The target is the cyanophage baseplate Pam3 plug gp18 domain-containing protein.

Target sequence: MSLRPYIPIEKDNLPEKFEFPFGIQTFIFGINYNSSEGYFTVDLYKADGTALVIGEKMVANQPLWSDVINPDMPAERIIPMDESDPTTDITFDNFGTNVRLYIDNLEEVND

Starting minibinder: SEEKRLLEEVLRKEKELMRVGQKFFRGEISREEAKRELERRFDEVIDAIKRLSPERREREIGGVAYLARLYKSAVGESPEKPLERLLEQ

The two are predicted to dock like this:
Amino acid sequence: MSLRPYIPIEKDNLPEKFEFPFGIQTFIFGINYNSSEGYFTVDLYKADGTALVIGEKMVANQPLWSDVINPDMPAERIIPMDESDPTTDITFDNFGTNVRLYIDNLEEVND
Amino acid sequence: SEEKRLLEEVLRKEKELMRVGQKFFRGEISREEAKRELERRFDEVIDAIKRLSPERREREIGGVAYLARLYKSAVGESPEKPLERLLEQ
Repeated sequence: MSLRPYIPIEKDNLPEKFEFPFGIQTFIFGINYNSSEGYFTVDLYKADGTALVIGEKMVANQPLWSDVINPDMPAERIIPMDESDPTTDITFDNFGTNVRLYIDNLEEVND
Repeated sequence: SEEKRLLEEVLRKEKELMRVGQKFFRGEISREEAKRELERRFDEVIDAIKRLSPERREREIGGVAYLARLYKSAVGESPEKPLERLLEQ
């Protein structure tokens, strides 16, 4: 079918902050793991460093910041999931290889 | 598992590729240096992906295609031949 891009993340290098381009815009991602509670979080910044989202919890199959209304947000949807097994939850062990941050434009961009 | 190790190697090579692009965006390396390093890192990503089963490779193509777009956006040209080899049917 269509290619499904993802944002590569190495769980053993967390916390990590890096630039990632979406079209003509570049955003800054901050990826963290909360080892005491057992979940990952995402921080999102504009290229100039302005914070857009801080501490968004990754939940399997839930698009990140889907309820945020802000014209500065990336148009792309980003979904943590295992595309081979939709019942898979996110664990430290499976993140990065099986569970990934997939980029999906189909639900938000109709063009 | 063996496939998990191979996938972790793909991931590691993808992150090394992204770091070259980030160094270029930050002005830490020249455009010419960035072109050479990106080509080398892209070849390494493709070699790592080729070690996966054919079915698993298909799942990795999306990330590689996006990184190739990063090449074009960052340095004006990308090594099209490695991407074409990966996309061979």

All structures and outcomes here come from a prediction model rather than measurement, and real binding may differ.

## Mutant 1: Q22Y + A65Y

Gln22, in the binder's first helix, rests against target Phe18 and hydrogen bonds to the backbone of target Glu19. Ala65, in its third helix, only grazes target Leu3. With both changed to tyrosine, the mutant greatly underperforms the starting design in silico, so the start remains the current lead.

The model finds no reliable binding position. A bulky ring may crowd the interface, but either change could be responsible.

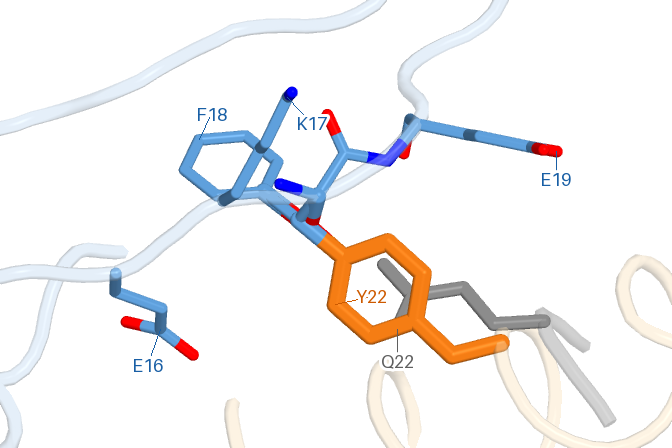
Q22Y near target Phe18 and Glu19, with the old side chain gray, the new one orange and target residues blue. Each close-up shows one of several predicted models, with close polar atoms joined by dashes; a bond that most other predictions lack is treated as absent in the text.

## Mutant 2: L11V + M18R

In helix 1, Leu11 lies against target Pro8, Ile9, Glu10 and Gly96, while Met18 meets target Pro8, Phe18 and Phe20. The valine and arginine pair underperforms by a wide margin, leaving the complex uncertain. Valine may reach too little surface, arginine may put charge on a greasy patch, or both.

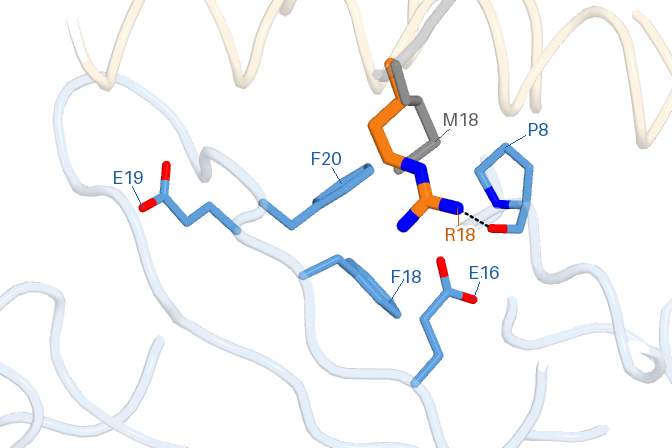
M18R beside target Pro8, Phe18 and Phe20.

## Mutant 3: L11Y + E14D

Binder Leu11 now becomes tyrosine. Glu14, one turn along, hydrogen bonds to target Tyr6 and touches target Pro8, and it shortens to aspartate. In silico, the result heavily underperforms the current lead. Its contacts cannot be assigned, though extra bulk at 11 and shorter reach at 14 are both plausible costs.

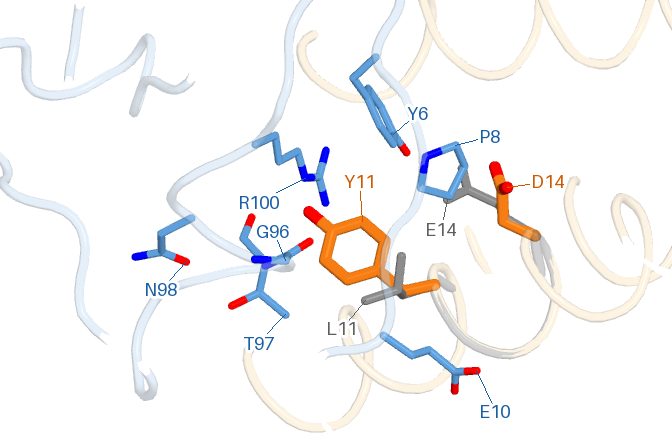
L11Y + E14D overlaid on the lead's pose, near target Tyr6, Pro8 and Gly96.

## Mutant 4: R59L

Arg59, in helix 3, forms a salt bridge with target Asp82. Leucine here underperforms badly, and the binder has no dependable placement. A hydrocarbon side chain cannot pair with an acid, so the missing bridge is a likely cause.

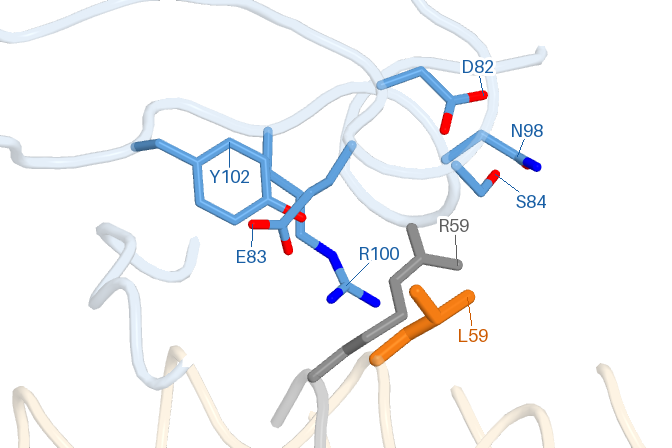
R59L facing target Asp82, Glu83 and Ser84.

## Mutant 5: E14D + A65V

Aspartate again replaces binder Glu14, next to target Tyr6 and Pro8, while valine replaces binder Ala65 at the edge of target Leu3. This combination strongly underperforms in silico. Without a trustworthy complex or separate tests, the shorter acid's effect cannot be told apart from that of valine, which tends to suit helices poorly.

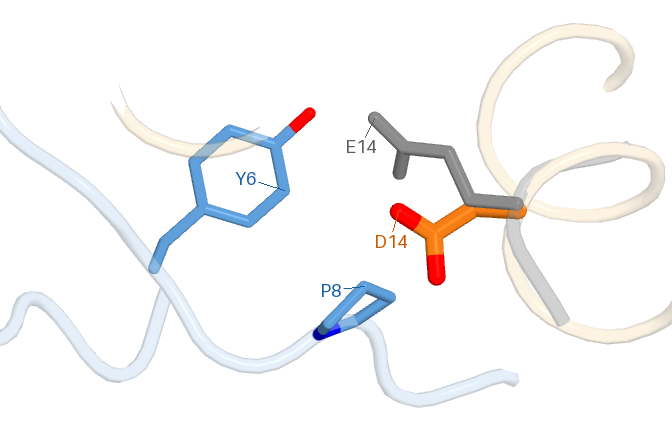
E14D superimposed on the lead's pose, with target Tyr6 and Pro8.

## Mutant 6: E14K + R26M

Lysine reverses the charge of binder Glu14 beside target Tyr6. Methionine replaces Arg26, which reaches from helix 1 to form a salt bridge with target Glu19. Together they underperform severely, with no clear docking arrangement. The new positive charge, the lost bridge or both could be to blame.

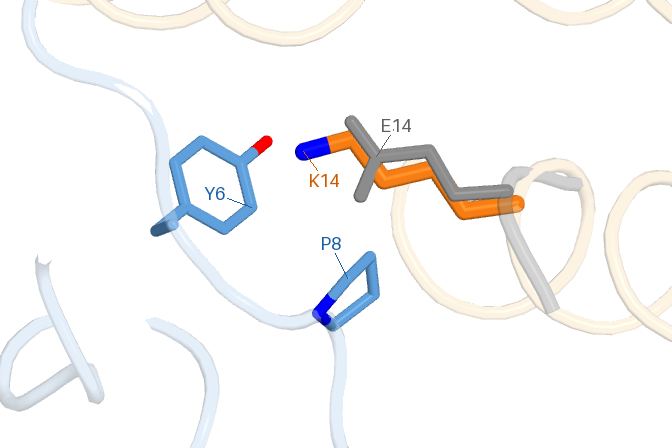
E14K laid onto the lead's pose by target Tyr6 and Pro8.

## Mutant 7: R19Q

Arg19 in helix 1 pairs its charge with target Glu10. The glutamine version greatly underperforms the current lead and cannot be placed with confidence. Glutamine is polar but neutral, which suggests that positive charge helps near this acidic loop residue.

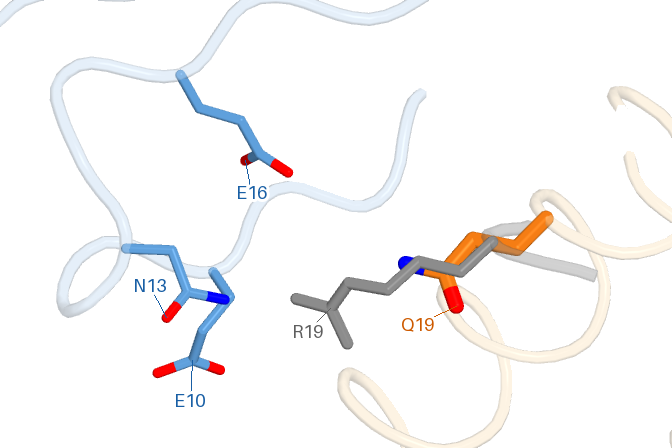
R19Q near target Glu10, Asn13 and Glu16.

## Mutant 8: L11E

Binder Leu11, nestled against target Pro8 through Glu10 and Gly96, changes alone to glutamate. It underperforms sharply in silico, and the interface is unresolved. An acid probably gives up nonpolar packing and may also repel target Glu10.

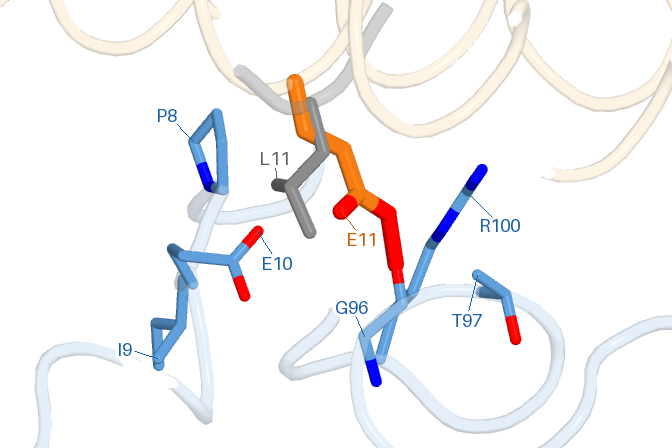
L11E among target Pro8, Ile9, Glu10 and Gly96.

## Mutant 9: R12Q

Arg12 in helix 1 makes only glancing contact with target Glu10. Changing it to glutamine yields a mutant that underperforms by a long way, with no settled position. So faint a contact does not explain the loss, although longer-range charge attraction might contribute.

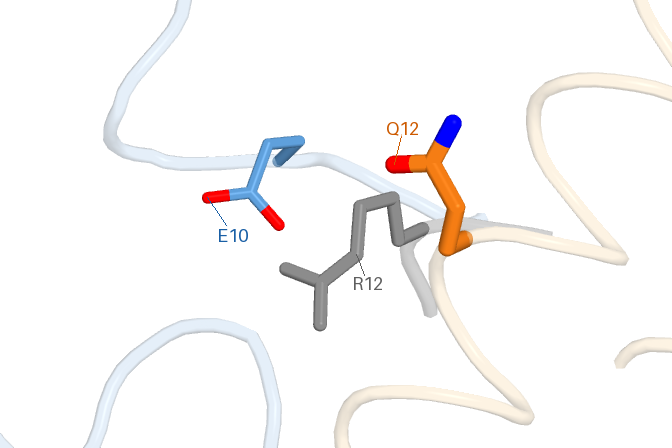
R12Q next to target Glu10.

## Mutant 10: K4H

Lys4, early in helix 1, hydrogen bonds to the backbone of target Asp93 but sits near the like charge of target Lys11. Histidine underperforms in silico, though less drastically than the earlier changes. The binding geometry is uncertain, but losing lysine's reach may outweigh any relief from repulsion.

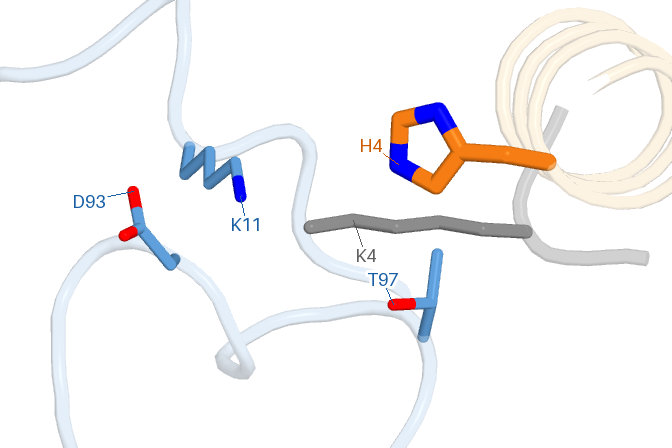
K4H with target Lys11, Asp93 and Thr97.

## Mutant 11: E14R

Binder Glu14, the partner of target Tyr6 and Pro8, becomes arginine with nothing else altered. The mutant heavily underperforms, giving no credible complex. Bulk or positive charge may be unwelcome at this spot.

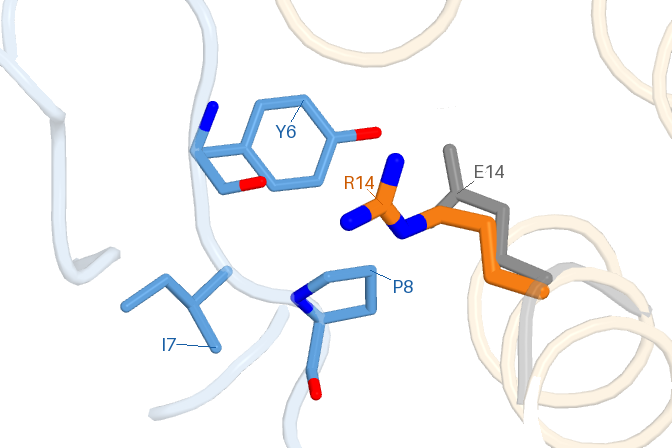
E14R overlaid on the lead's pose, beside target Tyr6, Ile7 and Pro8.

## Mutant 12: A65G

Glycine removes the methyl group of binder Ala65, a residue that just brushes target Leu3. This mutant underperforms steeply in silico and has no reliable orientation. The contacts offer little explanation, but glycine's flexibility may destabilize helix 3.

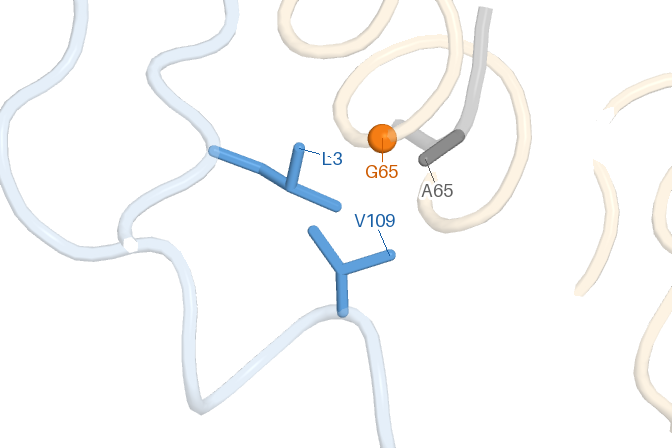
A65G near target Leu3 and Val109.

## Mutant 13: E14M

Methionine takes over from binder Glu14, which touches target Pro8 and hydrogen bonds to target Tyr6. It roughly ties the current lead in silico and is not carried forward.

Met14 still lies against both target residues, without the hydrogen bond, while binder Ile61 loses touch with target Leu3. The bond thus seems dispensable. What may matter is a fairly long side chain that packs here without bringing positive charge.

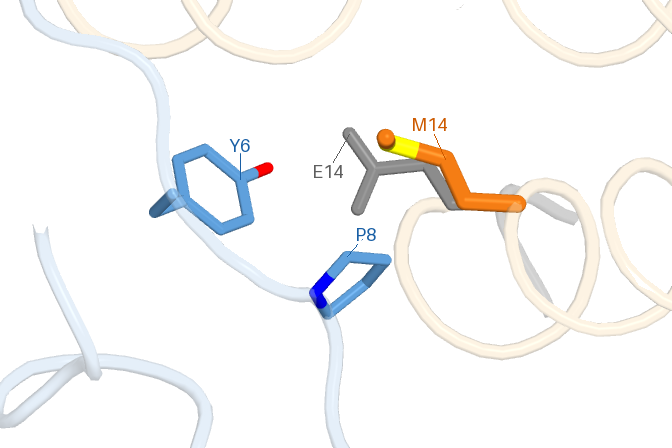
E14M alongside target Tyr6 and Pro8.

## Mutant 14: R69Y

Arg69, in helix 3, scarcely reaches target Gly23. With tyrosine in its place, the mutant outperforms the starting design in silico and becomes the current lead.

Tyr69 has no consistent contact with the target, so direct interactions do not explain the gain. An effect on the binder's own packing or charge is possible.

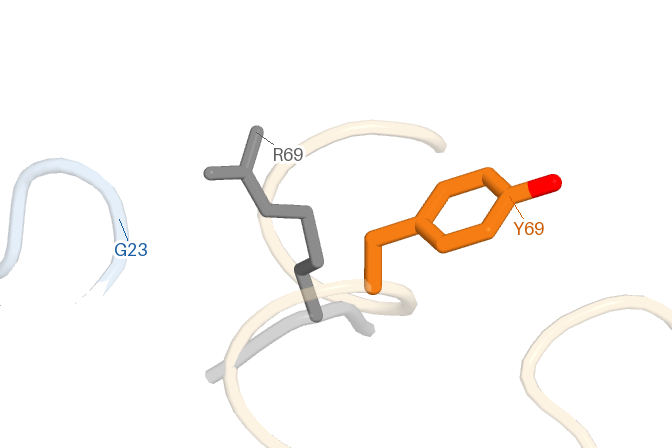
R69Y and target Gly23.

## Mutant 15: E14D + E58P

On top of R69Y, binder Glu14 beside target Tyr6 and Pro8 becomes aspartate. Proline replaces Glu58 of helix 3, which touches target Met1 and hydrogen bonds to the target backbone at Met1 and Ser2. The pair greatly underperforms the current lead and is dropped.

Asp14 keeps the hydrogen bond and the Pro8 contact but no longer packs against Tyr6. Pro58 still touches Met1, with the hydrogen bonds gone, in keeping with proline's lack of a backbone NH or polar side chain. Binder Arg12 also loses contact with target Glu10, and binder Lys4 is no longer close to target Lys11. Either change could account for the decline.

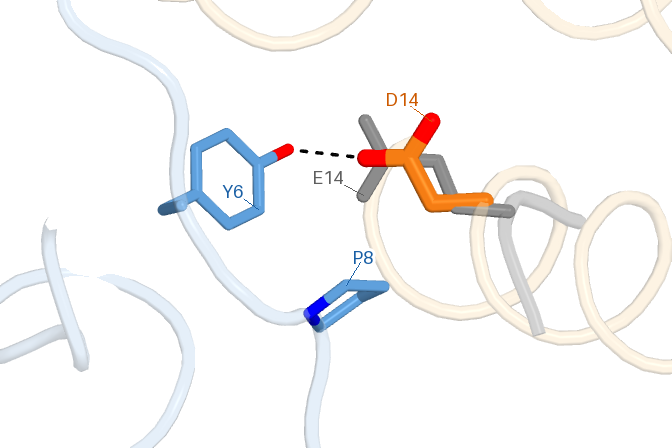
E14D beside target Tyr6 and Pro8.

## Mutant 16: L7V + Q22N

In helix 1 of the current lead, Leu7 leans on target Thr97, and Gln22 touches target Glu19 and hydrogen bonds to its backbone. Shortened to valine and asparagine, they give a mutant that outperforms the lead by a wide margin in silico, and both changes are kept.

Val7 retains the Thr97 contact, while Asn22 keeps just the hydrogen bond. Target Glu10 switches its salt bridge from binder Arg19 to Arg12, and binder Arg59 gains a hydrogen bond to the backbone of target Asn98. Smaller side chains may let the binder settle more favorably, but neither change can be credited alone.

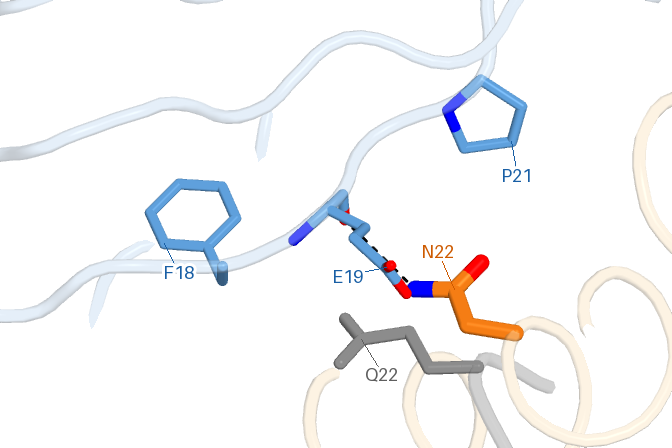
Q22N near target Phe18, Glu19 and Pro21.

## The resulting design

The best design overall carries L7V + Q22N + R69Y. It far outperforms the start in silico and has a confidently predicted interface.

Final sequence: SEEKRLVEEVLRKEKELMRVGNKFFRGEISREEAKRELERRFDEVIDAIKRLSPERREREIGGVAYLAYLYKSAVGESPEKPLERLLEQ

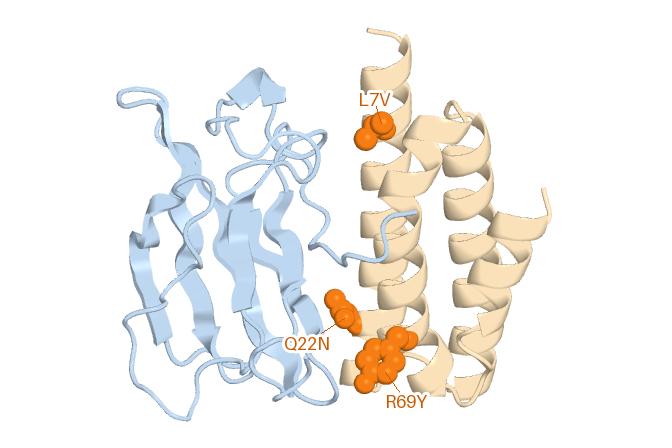
The final complex, with the target pale blue, the binder pale orange and the changed side chains as orange spheres.

## What this target wants

The predictions favor nonpolar packing on the target's prolines and aromatic rings. Binder Leu11 and Met18 cover target Pro8, with Met18 extending to Phe18 and Phe20. Binder Phe25, Tyr66, Leu70 and Tyr71, none of them varied here, gather around target Phe20 and Pro21. At binder position 14, either glutamate or methionine suits target Tyr6.

Around this core, they favor complementary polar groups: arginines at 12 and 19 near target Glu10, arginine at 59 for target Asp82 and Glu83, and lysine at 4 for target Asp93. Binder Arg26 and Glu60 add modelled salt bridges to target Glu19 and Arg100, respectively. Valine at 7 and asparagine at 22 are favored as a pair, and tyrosine at 69 helps for reasons that remain unclear.

The predictions argue against an acid at binder position 11, arginine at 14, histidine at 4, glycine at 65, and neutral replacements at 12, 19 or 59. Aspartate at 14 is also suspect, since every mutant carrying it underperforms in silico, though it never appears alone.